Mutations in an antibody Fv modelled against a YlxR family protein

The target was a YlxR family protein from Eubacteriales: MRAKQQRICVACRRKADQAEFLRIVSAADGRMGINPGPHLEGRSAYLCNSLSCYELALKHRSLQRSLRRPVPEEILQELEEVIKLEEIKRKELV

The starting Fv, numbered sequentially along each chain, was: VH: EVQLVQSGAEVKKPGESLKISCKGSGYNFTIVVIGWVRQMPGKGLEWMGMIAVIVDFSYYSEKFKVQVTISADKSISTAYLQWSSLKASDTAMYYCARIRSFSRRPLEYWGQGTLVTVSS VL: DIVMTQTPLSLSVTPGQPASISCRSSQSLLLSDGKTLLHWYLQKPGQSPQLLIYEVSNRASGVPDRFSGSGSGTDFTLKISRVEAEDVGVYYCMQGSELSFTFGQGTKVEIK

The two are predicted to dock like this:
Amino acid sequence: MRAKQQRICVACRRKADQAEFLRIVSAADGRMGINPGPHLEGRSAYLCNSLSCYELALKHRSLQRSLRRPVPEEILQELEEVIKLEEIKRKELV
Amino acid sequence: EVQLVQSGAEVKKPGESLKISCKGSGYNFTIVVIGWVRQMPGKGLEWMGMIAVIVDFSYYSEKFKVQVTISADKSISTAYLQWSSLKASDTAMYYCARIRSFSRRPLEYWGQGTLVTVSS
Amino acid sequence: DIVMTQTPLSLSVTPGQPASISCRSSQSLLLSDGKTLLHWYLQKPGQSPQLLIYEVSNRASGVPDRFSGSGSGTDFTLKISRVEAEDVGVYYCMQGSELSFTFGQGTKVEIK
């Protein structure tokens, strides 16, 4: 078996397998995406899929510091919507 | 400008399968939620369910849960509504609609509708 | 499911006169975050529905100010201050407070 890739949430610093986080990618050409898959590569930041970590990241500008660039407001809004949708999905599966 | 363009009208027989489509443009399809609404001839609007592609989540109203499949292909910005075995009672107009903000949930943009007629 | 009840189901209005449509829900639509997800749609003859009012009282883009919404909890009202010929069609209220969205039966507005 291959070793799991560990990542750290930029907000709460929890370590876990990469698959447990939302991945925000900043490509060299200036594009930015949330969980873009293999079609977008670049500097990445990882965030727990929770509103508490999202709010903490906003307060401390954790994504901007980790990605070393401003994060467009549109991306922050999309990130919040994804987290809310995941919360609803978890509620419906329980 | 946001547009939802649905596939054309269908005339089918009972027992046949069918997959109708809703193609979006003017927005990032992967972040939005697409819902489906039925309107039987001369009747009101009925919520069928929705899909949020980015989180792989489809929600169905109880009435439609085993009757249809809601899916999407984000590579072509298209949502689908599918029956494995049509009934005459499936004769209706079917609309897709976009929910722009999941926290507010209005059906802000609507497709033009797809008329499905199922008769012997 | 939350049942949405509209009254009247049909309304015949002289041009230029006001119209009022009631929508009542079987339970409160107020969410814990303070939002009330009650929306109104108009389906003009031969057309797709279109969003008219969202979250009780907010007009959608391009909707004339003769349309207004009000209400809270379980009782909601759509008013048209001066009905015009282009306002004919079927008006639906909808709740989005539960994921099992539900519509009212519709109110058909005609000009007499």

All structures and binding outcomes here were computed by a model, and none was measured experimentally.

Trial 1 changed F to N at heavy position 102, where F lay against target L85 and I88 and its backbone hydrogen-bonded to E81. The variant underperformed the starting design, the initial reference, in silico. It could not be placed reliably, perhaps because a small polar amide covers these nonpolar residues poorly.

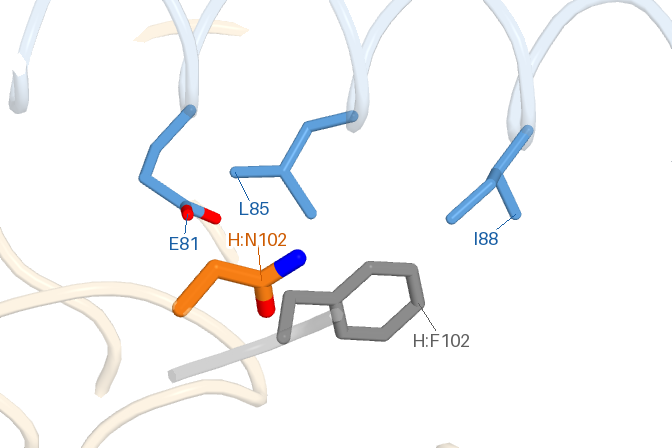
Heavy F (gray) to N (orange) at position 102, with target E81, L85 and I88 (blue). Dashes in these pictures mark polar contacts in a single prediction; the text counts only contacts that most of the models share.

Trial 2 combined F to V at heavy position 57 with R to V at heavy position 105. Heavy F57 had covered target I88, K89 and E92, while heavy R105 only grazed I88. The calculation strongly disfavored the pair. The binding geometry was uncertain, and the mutations' effects could not be separated.

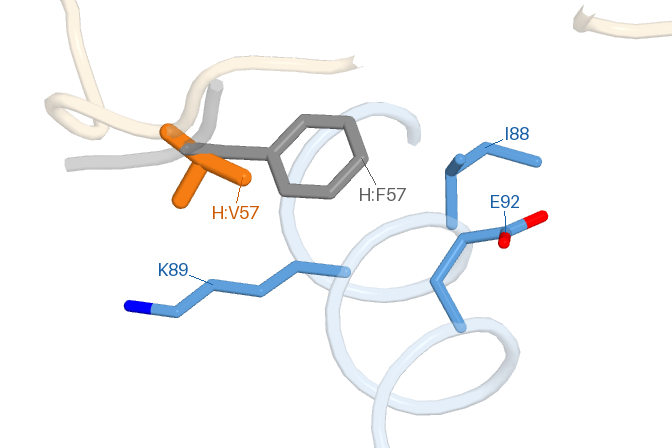
Heavy F to V at position 57, overlaid on the reference pose, with target I88, K89 and E92.

Trial 3 replaced the same ring alone, with F to S at heavy position 57. This was expected to reduce affinity. No dependable pose emerged, and serine was probably too small and polar to cover that stretch of helix.

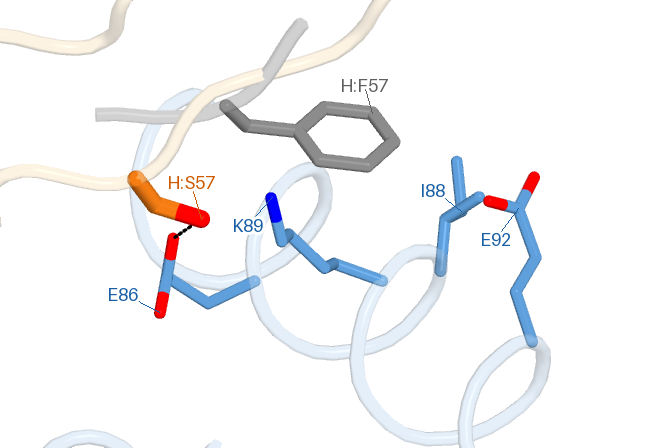
Heavy F to S at position 57, with target E86, I88, K89 and E92.

Trial 4 changed T to D at heavy position 30, which had no stable contact, and I to P at heavy position 54, which touched target V82. The variant outperformed the reference in silico and replaced it. Heavy D30 reached a target loop, touching P36 and hydrogen-bonding to H39 and the G37 backbone. Heavy P54 met target V82 and L85, and its backbone bonded to N35. Framework heavy K74 also engaged the loop. This added anchoring plausibly explained the gain, although neither mutation was tested alone.

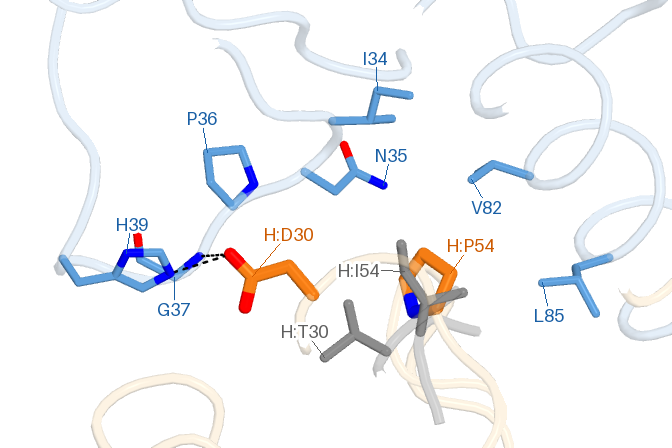
Heavy T to D at position 30 and I to P at 54, with target residues including N35, G37, H39 and V82.

Trial 5 made three heavy mutations: D to N at position 30, V to I at 55 and R to P at 104. Heavy D30 had held the target loop, heavy V55 had touched target L85, E86 and K89, and heavy R104 had no lasting partner. The result was far inferior by the score. Heavy N30 disengaged, heavy P54 lost its bond to target N35, and heavy I55 lacked valine's backbone hydrogen bond to target K89. Release of the loop was a likely contributor.

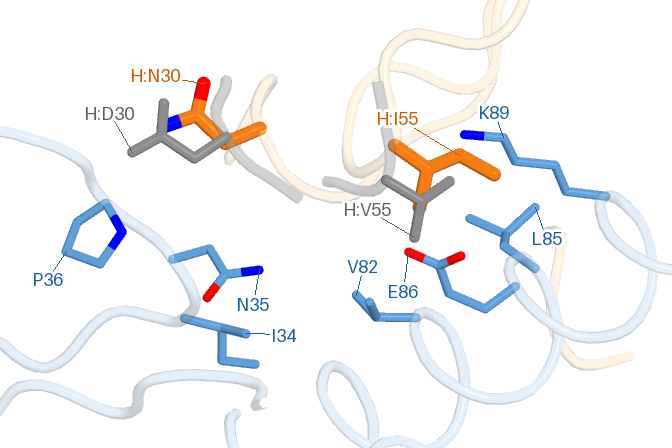
Heavy D to N at position 30 and V to I at 55, with target residues including N35, P36, L85 and K89.

Trial 6 changed V to E at heavy position 55, against target L85, E86 and K89. A large reduction in affinity was expected. The model found no reliable arrangement, possibly because the carboxylate would sit beside nonpolar L85 and like-charged E86.

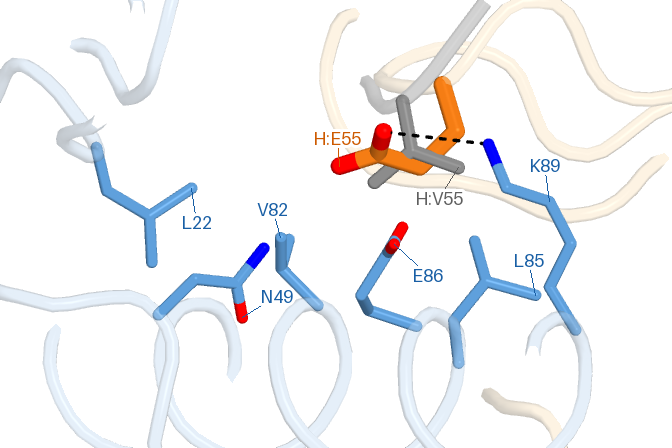
Heavy V to E at position 55, with target residues including L85, E86 and K89.

Trial 7 changed L to Y at light position 99, which rested on target I88 and E92. The calculation disfavored it. Light Y99 hydrogen-bonded to target E81 and touched L85 and I88, but the pose shifted, and heavy I31, V33 and P54 each lost a helix contact. The larger ring may have cost more packing than it added.

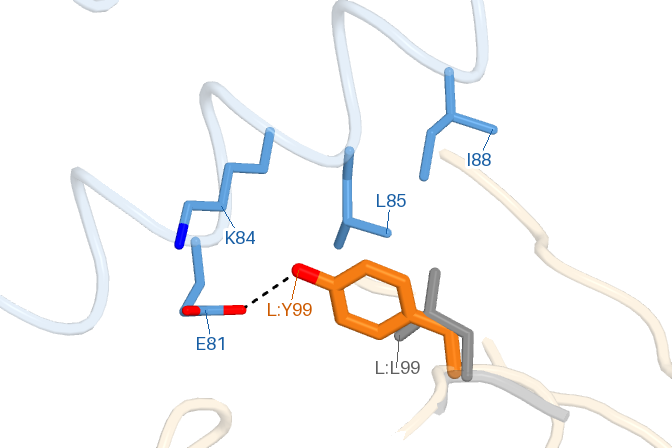
Light L to Y at position 99, with the reference overlaid on the new pose, and target E81, K84, L85 and I88.

Trial 8 paired P to I at heavy position 54 with V to I at heavy position 55. The proline had contacted target N35, V82 and L85, and the valine L85, E86 and K89. The pair underperformed in silico. Heavy I54 touched target I34, N35 and V82 without the backbone hydrogen bond, and heavy K74 and S75 lost loop contacts. Proline's rigidity may have helped position the backbone for that loop.

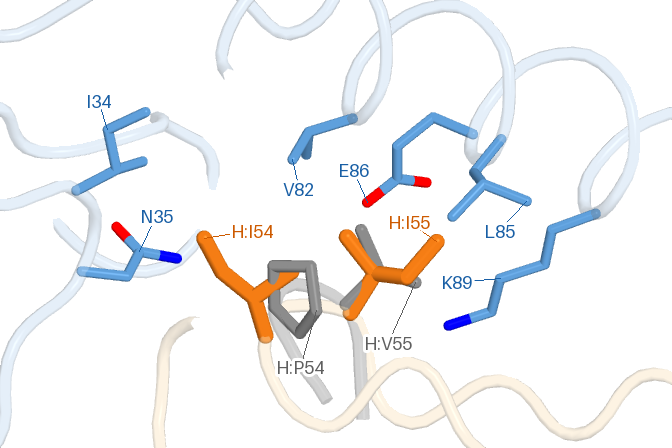
Heavy P to I at position 54 and V to I at 55, with target residues including N35, V82 and L85.

Trial 9 replaced that proline again, with P to N at heavy position 54, and added S to M at heavy position 103, which had hydrogen-bonded to target E81. The calculation strongly disfavored the variant. Heavy N54 only brushed target I34 and N35, heavy M103 traded the E81 bonds for contact with target K84, and heavy D30 lost its bond to target G37. Either site could have caused the decline.

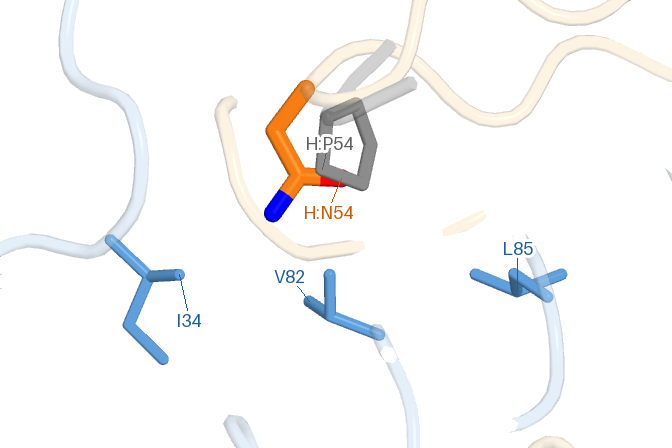
Heavy P to N at position 54, with target I34, V82 and L85.

Trial 10 changed F to L at both heavy position 102, which contacted target E81 and L85, and light position 101, which had no consistent contact. It was inferior by the score. Heavy L102 kept both neighbors but not the backbone hydrogen bond, and heavy V33, P54 and Y59 lost packing. Light L101 stayed off the target, so any effect it had was probably indirect.

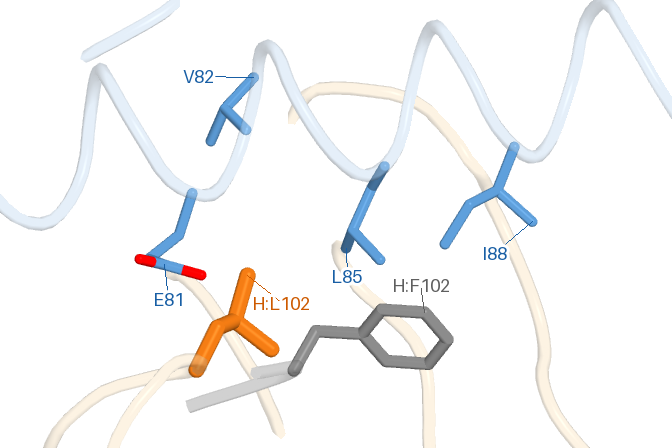
Heavy F to L at position 102, with target E81, V82, L85 and I88.

Trial 11 made three heavy mutations: V to I at position 55, S to A at 58 and F to L at 102. The valine had touched target L85, E86 and K89, the phenylalanine E81 and L85, and the serine nothing steadily. Favored by the calculation, this variant became the reference. Heavy I55 and L102 kept their backbone bonds to target K89 and E81, respectively, while heavy A58 remained unengaged. The pose shifted, bringing heavy F29 onto target I75 and pairing the backbones of heavy D30 and target M32, although some L85 contacts were lost. Since heavy I55 and L102 had both appeared in disfavored variants, the benefit seemed to depend on the accompanying residues.

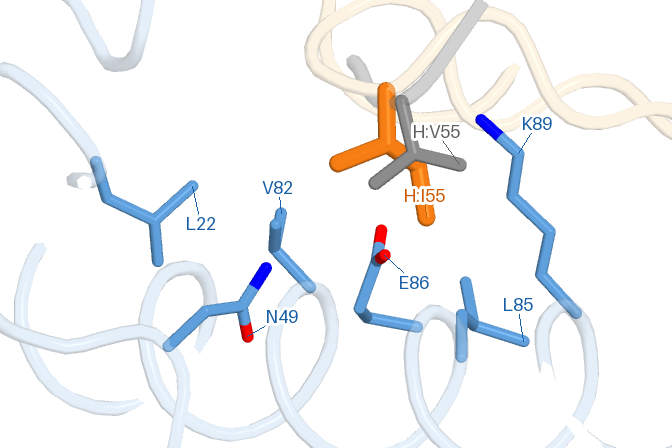
Heavy V to I at position 55, with target residues including L85, E86 and K89.

Trial 12 changed I to L at heavy position 55, which lay on target L85 and E86 and bonded to K89. It underperformed by a wide margin in silico. Heavy L55 reached target V82 but lost the K89 bond, and the recent contacts with target I75 and M32 disappeared. These side chains are isomers, so shape probably mattered, particularly the beta-branching shared by valine and isoleucine.

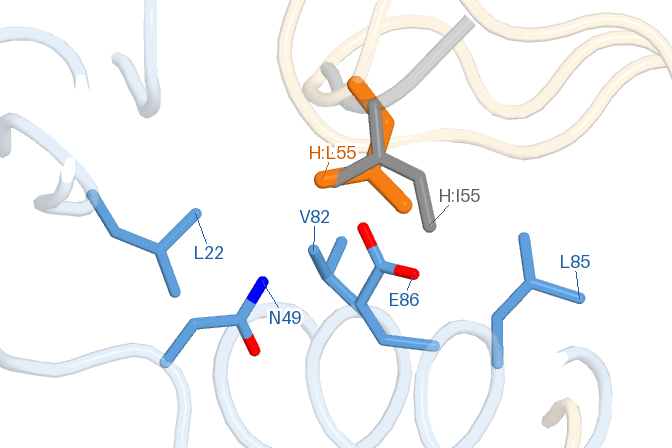
Heavy I to L at position 55, with target residues including V82, L85 and E86.

Trial 13 changed N to D at heavy position 28, whose backbone paired with that of target M32. The mutation was expected to enhance affinity and was carried forward. Heavy D28 lost that bond and only grazed target R31, so direct contacts did not explain the gain, though charge attraction may have contributed.

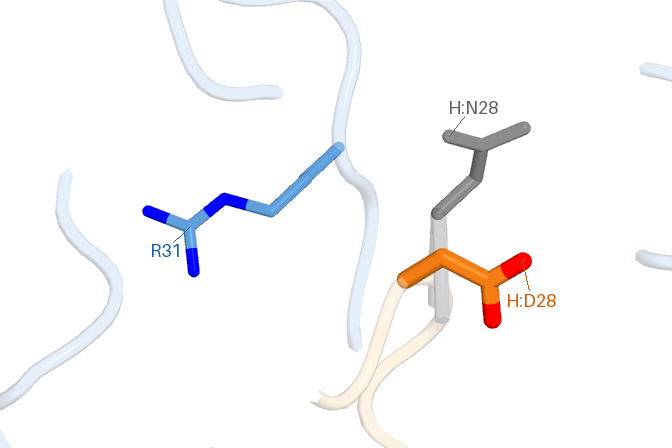
Heavy N to D at position 28, with target R31.

Trial 14 changed D to N at heavy positions 28 and 30, and F to W at heavy position 57. The aspartates had faced target R31, M32, P36 and H39, and the ring I88, K89 and E92. The variant was inferior by the score. In a different pose, the asparagines merely brushed target Q77 and E78, and heavy W57 missed target I88. Lost charge or added bulk could have been responsible.

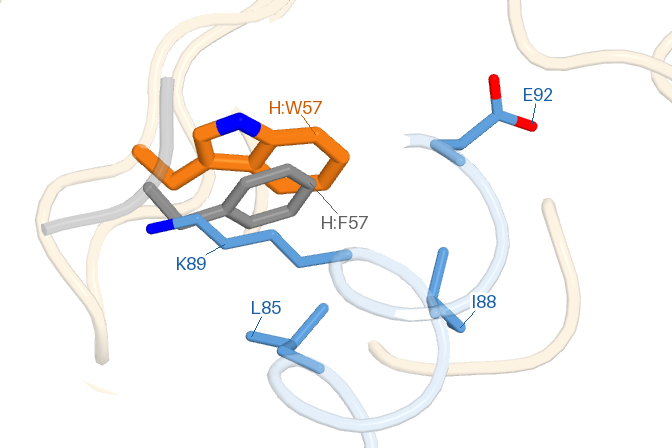
Heavy F to W at position 57, with target L85, I88, K89 and E92.

Trial 15 changed S to G at heavy position 103, which now hydrogen-bonded to target E78 through both backbone and side chain. The calculation disfavored it. Heavy G103 made no stable contact, and heavy R105 lost its salt bridge to target E81. The missing hydroxyl and added flexibility probably loosened CDR-H3.

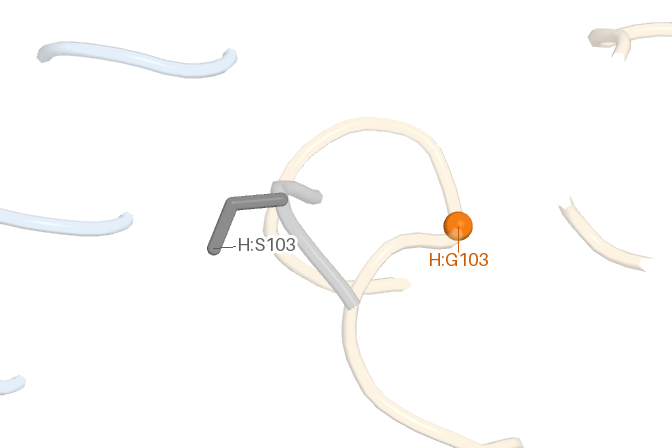
Heavy S to G at position 103, with the reference overlaid on the new pose.

The best design came from trial 13, carried heavy D28, D30, P54, I55, A58 and L102, and far outperformed the start in silico, with a confidently predicted interface: VH: EVQLVQSGAEVKKPGESLKISCKGSGYDFDIVVIGWVRQMPGKGLEWMGMIAVPIDFAYYSEKFKVQVTISADKSISTAYLQWSSLKASDTAMYYCARIRSLSRRPLEYWGQGTLVTVSS VL: DIVMTQTPLSLSVTPGQPASISCRSSQSLLLSDGKTLLHWYLQKPGQSPQLLIYEVSNRASGVPDRFSGSGSGTDFTLKISRVEAEDVGVYYCMQGSELSFTFGQGTKVEIK

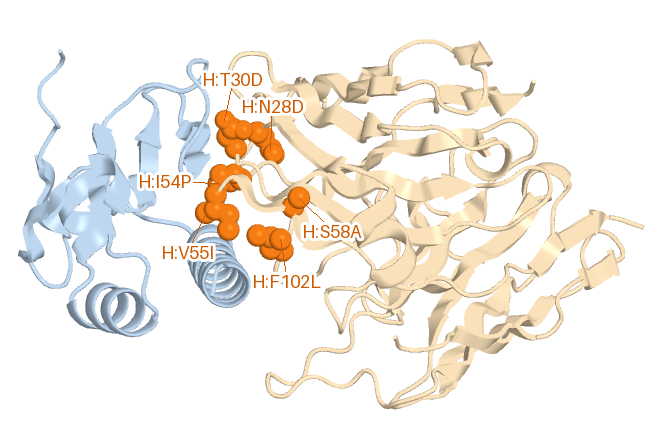
The final complex, with the target pale blue, the binder pale orange and mutated side chains as orange spheres.

Overall, the predictions favored a binder that held both the target helix from I75 to E92 and the strand and loop from R31 to H39. Along the helix, they preferred a beta-branched nonpolar residue at heavy 55, phenylalanine at heavy 57, a sizeable nonpolar residue at heavy 102 and leucine at light 99, with heavy S103 and R105 meeting acidic target E78 and E81. At the strand and loop, they favored aspartates at heavy 28 and 30 and proline at heavy 54, supported by heavy F29 and K74, although positions 30 and 54 were never varied alone. They argued against glutamate or leucine at heavy 55, small polar residues at heavy 57 or 102, glycine at heavy 103 and tyrosine at light 99.